The target is a DUF4340 domain-containing protein from Burkholderiales, possibly a single domain of it.

Target sequence: MTDNGSVVLLNDDGTWRYISNESDKGNTPIAINKGLFQKADNQTFQVKSGRNKSAVWLDPRKWIFQKPDTGTSPAEYRFQLKTGDLYGMLITEQIEVELERLPQLAFEMLRRTAPNARVVSQEYRVVNDYKIVKMRIDATVQGINLSYIGYYTSDKSGSTQFLIYTASNLVDKITPDIDEFLNGLTRQK

Starting nanobody, numbered sequentially along the chain: QVQLQESGGGLVQPGGSLTLSCAASGYTLNIFAMGWFRQAPGKENEGVAAIFRKSGSTTYADSVKGRFTISRDNAKDTVYLRMNSLKPEDTAIYYCASMSPDNPLNLKWKYWGQGTQVTVSS

All structures and binding outcomes described here are computed predictions, not measurements.

## Variant 1: P101→A

The substitution P101→A, in the nanobody's CDR3, is disfavored by the calculation. In the parent sequence, the proline ring rests against target Y87 and Y165, and its backbone hydrogen-bonds to Y165. With alanine, the binder cannot be placed reliably, so there are no new contacts to compare. Proline both restricts a loop's shape and offers a nonpolar surface to aromatic rings, and losing either property could explain the result.

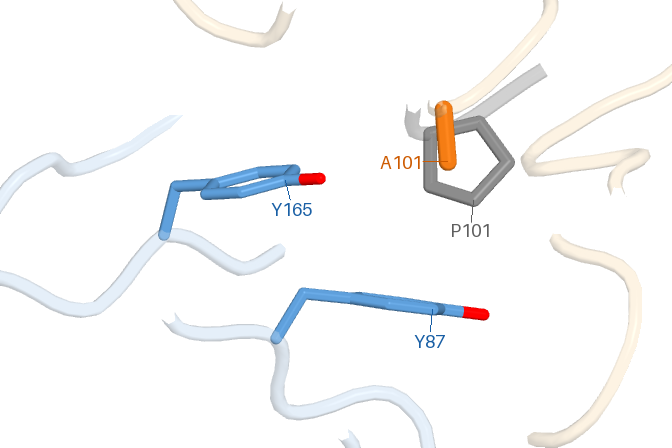
P101→A beside target Y87 and Y165, with the old side chain in gray, the new one in orange and target residues in blue. The close-ups each come from a single predicted structure, whose polar contacts are dashed; the discussion ignores those that don't recur across predictions.

## Variant 2: F32→L

In CDR1, F32→L has essentially no predicted effect. The phenylalanine touches Y87 and L146 on the target's strands, whereas the smaller leucine reaches only Y87. Elsewhere, binder M99 gains contact with target Q142, and binder P101 stops leaning on Y165. An aromatic ring appears to be optional at position 32, but the parent sequence is kept.

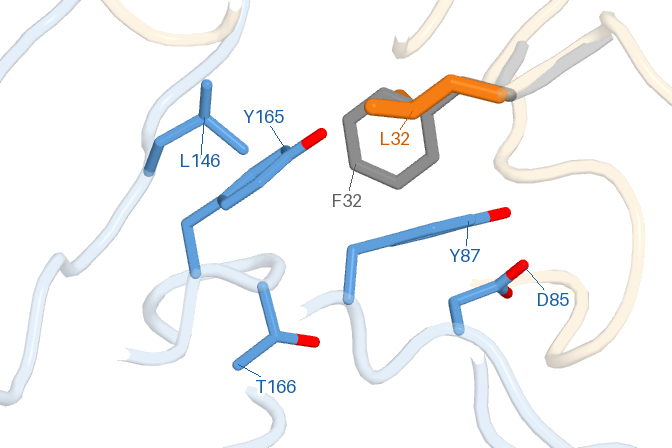
F32→L with target D85, Y87, L146, Y165 and T166.

## Variant 3: F32→Y

The predicted effect of F32→Y is negative. Tyrosine adds only a hydroxyl to the ring that lies against target Y87 and L146, yet the variant has no dependable binding geometry. Since leucine is tolerated, a reasonable inference is that this spot lacks room for the longer side chain, or a partner for its polar tip.

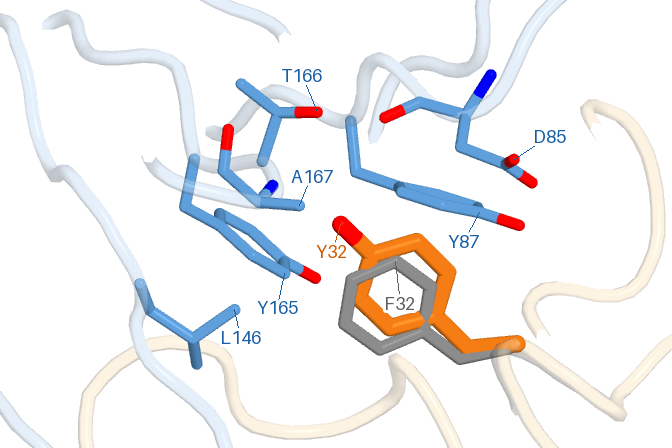
F32→Y, laid onto the parent's pose, with target D85, Y87, L146, Y165, T166 and A167.

## Variant 4: L105→Y

The calculation strongly favors L105→Y in CDR3. Leucine engages the target only through a backbone hydrogen bond to T113. Tyrosine keeps that bond, lays its ring against A106, M109 and L110 of a target helix, and hydrogen-bonds to Q161 on a strand. Binder L107 also gains contact with target Y165.

The site seems to suit both parts of tyrosine, with a nonpolar wall for the ring and a polar partner for the hydroxyl. This variant becomes the parent sequence.

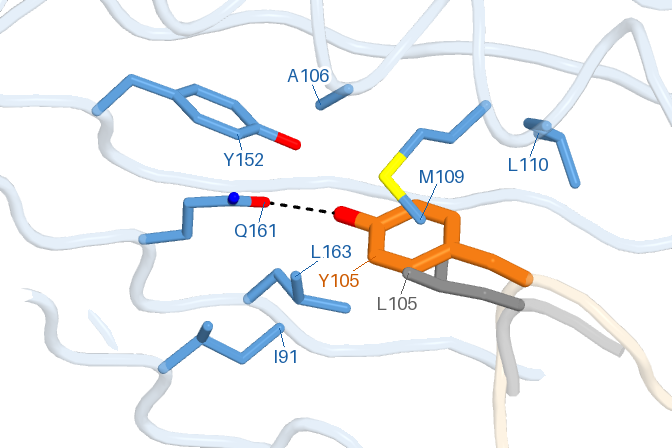
L105→Y with target I91, A106, M109, L110, Y152, Q161 and L163.

## Variant 5: D102→L

With D102→L in CDR3, the prediction is about level with the parent sequence. Aspartate forms a salt bridge with target R78 and a backbone hydrogen bond to S73. Leucine retains the backbone bond and makes a nonpolar contact with R78 instead. Salt bridges often contribute less than they appear to, because both charges must give up water to pair, and that may apply here. D102 stays.

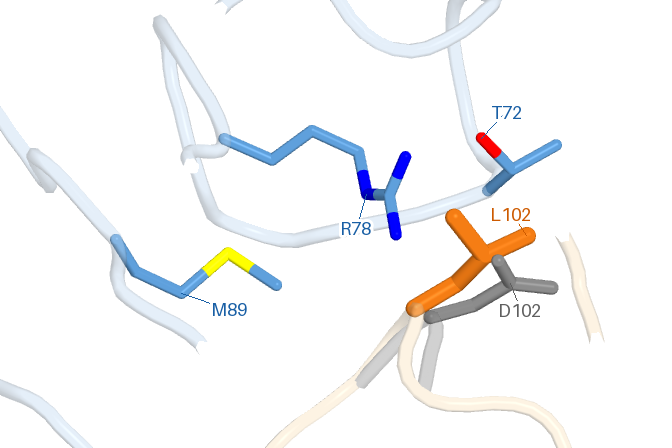
D102→L with target T72, R78 and M89.

## Variant 6: Y105→V

Y105→V has a large negative predicted effect. Valine preserves the backbone bond to target T113 but loses A106, M109 and L110, along with the hydrogen bond to Q161. A new contact between binder F32 and target D85 does not make up for this. Hydrophobicity alone is evidently insufficient: the short, branched side chain probably cannot span the distance to the helix.

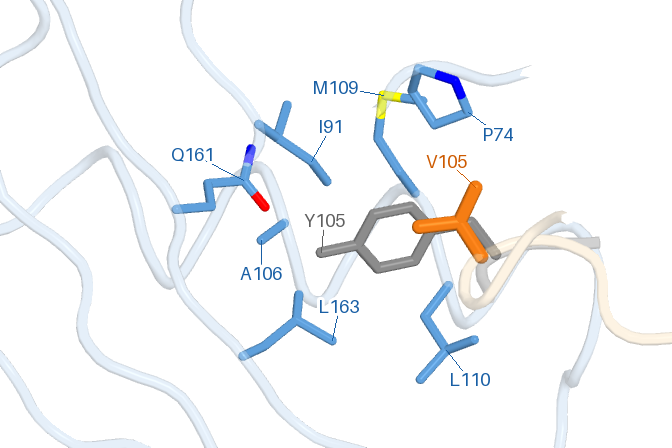
Y105→V with target P74, I91, A106, M109, L110, Q161 and L163.

## Variant 7: F32→M

F32→M is favored by the calculation. In the current parent sequence, phenylalanine touches target Y87, L146 and Y165, and methionine touches the same residues, so the contacts alone do not explain the gain. One possibility is that a flexible, unbranched chain fits a confined nonpolar space more comfortably than a rigid ring. That would be consistent with leucine's shorter reach and tyrosine's poor result. M32 is carried forward alongside Y105.

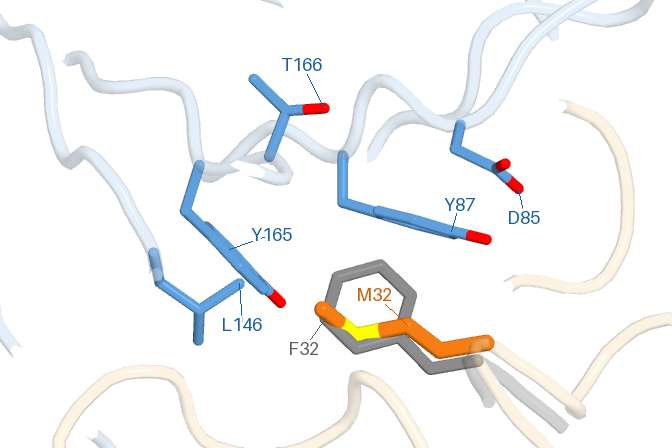
F32→M with target D85, Y87, L146, Y165 and T166.

## Variant 8: F52→L

The calculation is indifferent to F52→L in CDR2. Phenylalanine spreads across target D85, I144, L146 and A167, while leucine meets only D85. Binder K54 also loses its hydrogen bond to the backbone of target L81. The contacts do not reveal why these losses cost so little, a reminder that a residue with many neighbors need not be essential. F52 is retained.

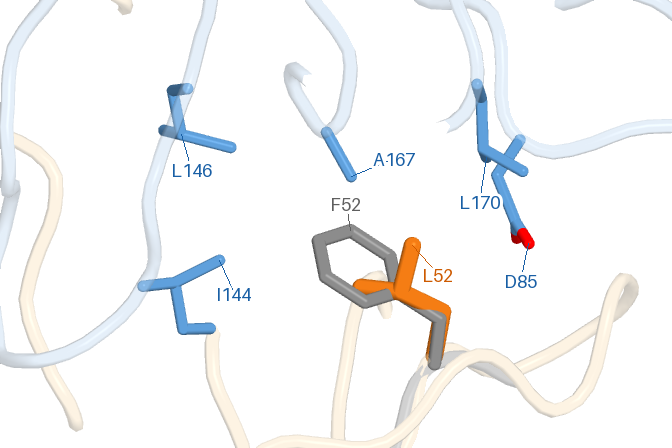
F52→L with target D85, I144, L146, A167 and L170.

## Variant 9: Y27→Q

Y27→Q, in CDR1, leaves the prediction much as it was. The tyrosine only grazes target Q66, and glutamine makes no consistent contact. Position 27 lies at the rim of the interface, where its chemistry probably matters little. The parent sequence is unchanged.

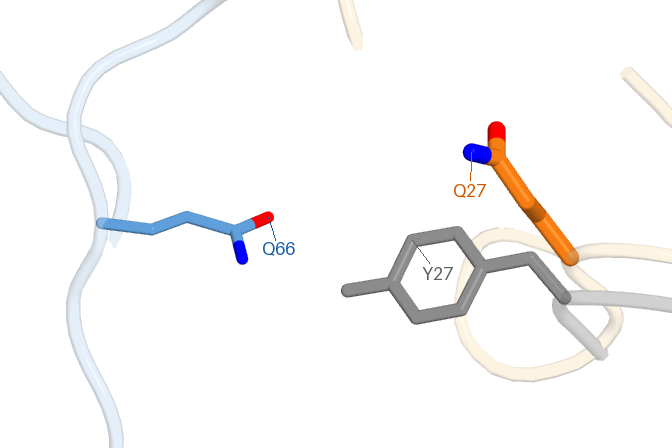
Y27→Q with target Q66.

## Variant 10: R53→E

Reversing a CDR2 charge with R53→E is neither favored nor disfavored. Arginine brushes target D85, and glutamate brushes D85 and Y87. Binder Y105 adds close contact with target Q161, while binder K54 loses its bond to the L81 backbone. A tight charge pair with D85 should be sensitive to such a reversal, so R53 is unlikely to form one. The substitution is not adopted.

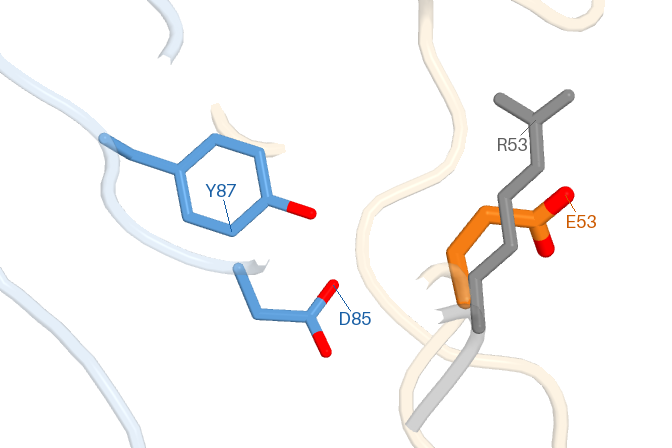
R53→E with target D85 and Y87.

## Variant 11: N103→V

For N103→V in CDR3, the predicted effect is neutral. Asparagine sits against P74 in a target loop, whereas valine only skims T72 and P74. Binder Y105 gains contact with target Y148 and a hydrogen bond to Y152, but binder P104 and L107 lose their side-chain contacts with Y148 and V141, respectively. These changes may roughly cancel, and N103 remains.

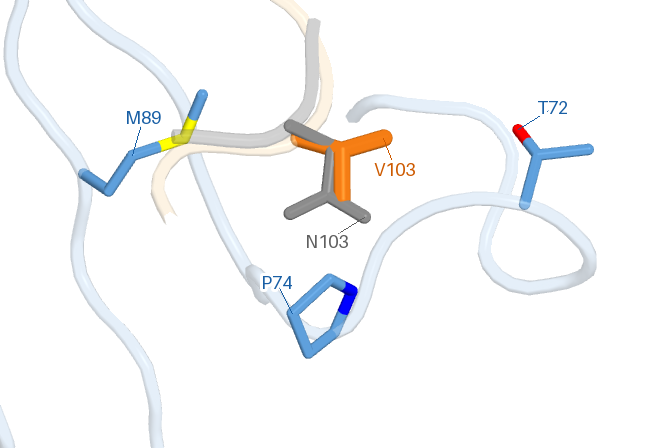
N103→V with target T72, P74 and M89.

## Variant 12: Y105→M

The calculation disfavors Y105→M. Methionine keeps target L110 and the backbone bond to T113, but gives up M109 and the hydrogen bond to Q161. Binder M32 also loses target L146, and binder L107 loses Y165.

The penalty is smaller than for valine, which fits methionine's greater reach. Like leucine and valine, however, it lacks both a broad ring and a hydroxyl, so these variants cannot tell us which feature matters more. Y105 stays.

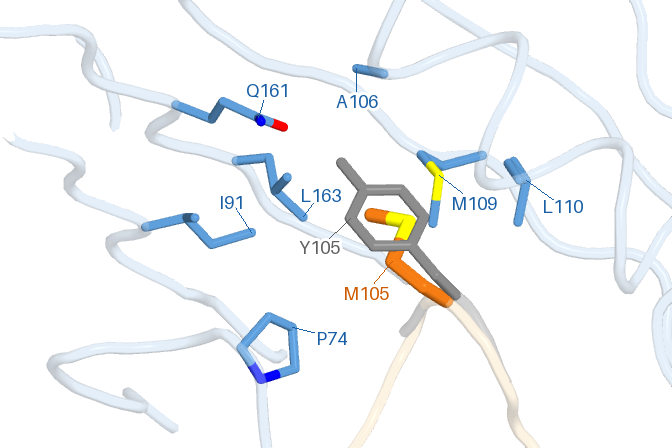
Y105→M with target P74, I91, A106, M109, L110, Q161 and L163.

## Variant 13: N103→L

N103→L makes no appreciable difference to the prediction. Asparagine's contact with target P74 gives way to glancing contacts with T72, S73 and P74, and binder P104 no longer rests against target Y148. As with valine, a nonpolar side chain seems to find no pocket along this loop. The parent sequence stands.

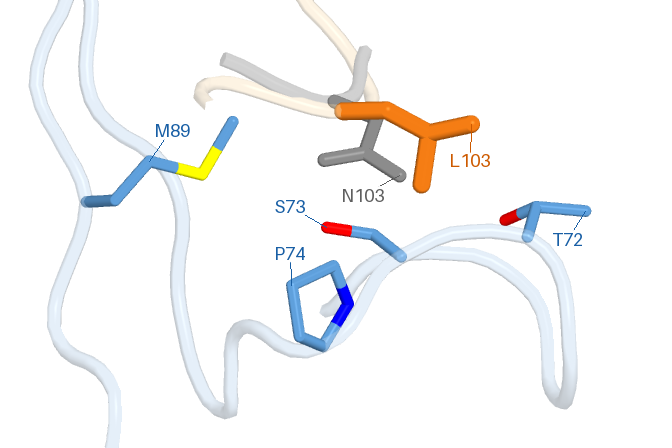
N103→L with target T72, S73, P74 and M89.

## Variant 14: K54→F and S57→V

Together, the CDR2 substitutions K54→F and S57→V have a positive predicted effect. Lysine hydrogen-bonds to the backbones of target L81 and K82 and touches G84. Phenylalanine gives up those bonds and lies along T83, G84 and D85, keeping the backbone hydrogen bond to D85. Glycine has no side chain, so G84 may offer a flat surface for the ring.

At position 57, serine's hydrogen bond to target N169 is replaced by valine's close contact with A167 and N169. Both substitutions trade polar bonds for buried surface, which plausibly accounts for the gain, but neither is tested alone and the credit cannot be divided. Both enter the parent sequence.

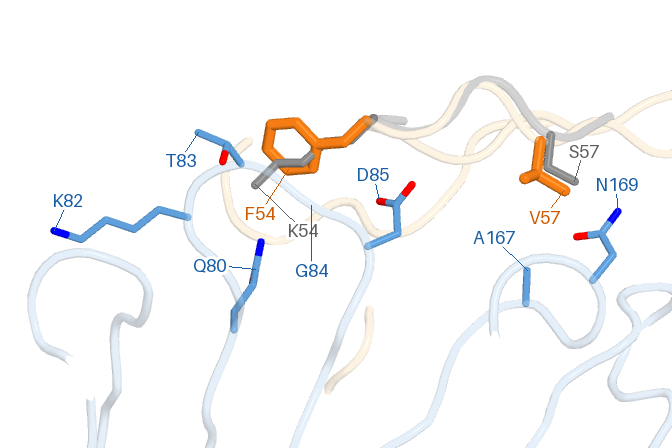
K54→F and S57→V with target Q80, K82, T83, G84, D85, A167 and N169.

## Variant 15: F52→Y

F52→Y is disfavored by the calculation. Tyrosine keeps target I144, L146 and A167 and adds a hydrogen bond to the N145 backbone, but loses D85. The ring of binder P101 also loses contact with target Y165. Because the smaller leucine is tolerated here, the cost may come from accommodating the hydroxyl, which could shift the ring and neighboring loops. A new hydrogen bond does not guarantee a better prediction, and F52 is kept.

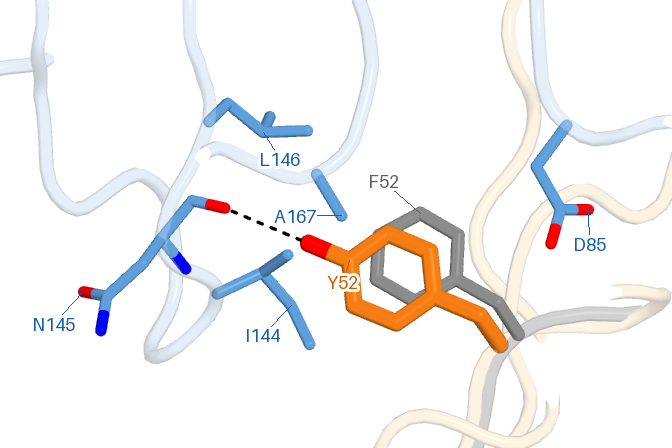
F52→Y with target D85, I144, N145, L146 and A167.

## Variant 16: S55→G and D102→E

Combining S55→G in CDR2 with D102→E in CDR3 has little net predicted effect. Serine hydrogen-bonds to target D85 through its backbone and side chain and touches L170, while glycine makes only faint contact with D85. Glutamate keeps the backbone bond to target S73 but, despite its charge, does not reproduce the salt bridge to R78. Binder M32 also loses target L146.

The result agrees with variant 5 in suggesting that the salt bridge is dispensable, although opposing effects of the substitutions could be hidden. Neither is carried forward.

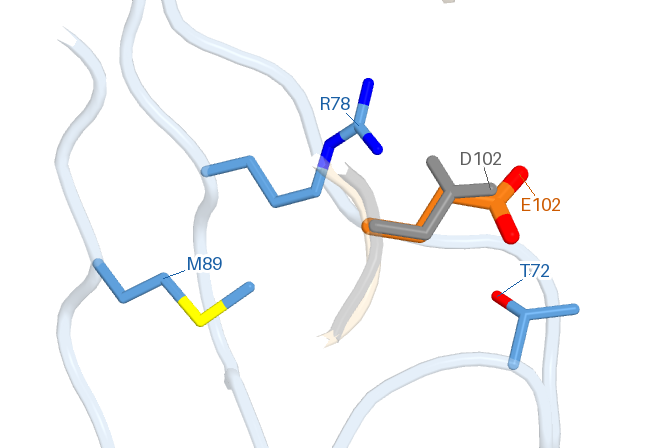
D102→E with target T72, R78 and M89.

## What the target wants from a binder

The best design overall is variant 14, carrying F32→M, K54→F, S57→V and L105→Y. It is strongly favored over the starting nanobody, and its interface is predicted with confidence.

Final sequence: QVQLQESGGGLVQPGGSLTLSCAASGYTLNIMAMGWFRQAPGKENEGVAAIFRFSGVTTYADSVKGRFTISRDNAKDTVYLRMNSLKPEDTAIYYCASMSPDNPYNLKWKYWGQGTQVTVSS

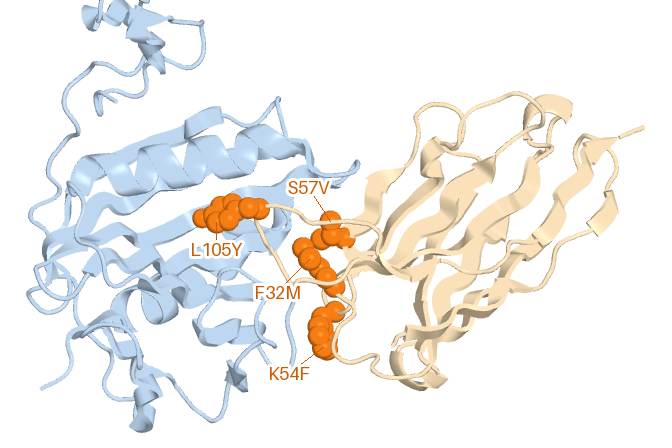
The final complex, with the target in pale blue, the binder in pale orange and side chains that differ from the start as orange spheres.

The predictions most clearly favor tyrosine at binder position 105, where it covers the target helix at A106, M109 and L110 and hydrogen-bonds to Q161. Against the strand surface around target Y87, L146 and Y165, they favor proline at 101 and a flexible, nonpolar methionine at 32. In CDR2, they favor F54 with V57, covering target T83 to D85, A167 and N169, and accept phenylalanine or leucine at 52.

Binder M99, P104, L107 and W109 extend the nonpolar contact across target M89, V141, I144, Y148 and L163, but their preferences are untested. Positions 27, 53, 102 and 103 accept the alternatives tried without predicted gain, as does 55 within a paired substitution.

The predictions argue against alanine at 101, smaller non-aromatic residues at 105, and tyrosine at 32 or 52. Broadly, they favor well-fitted nonpolar surface, with a hydroxyl only where it appears to have both room and a partner.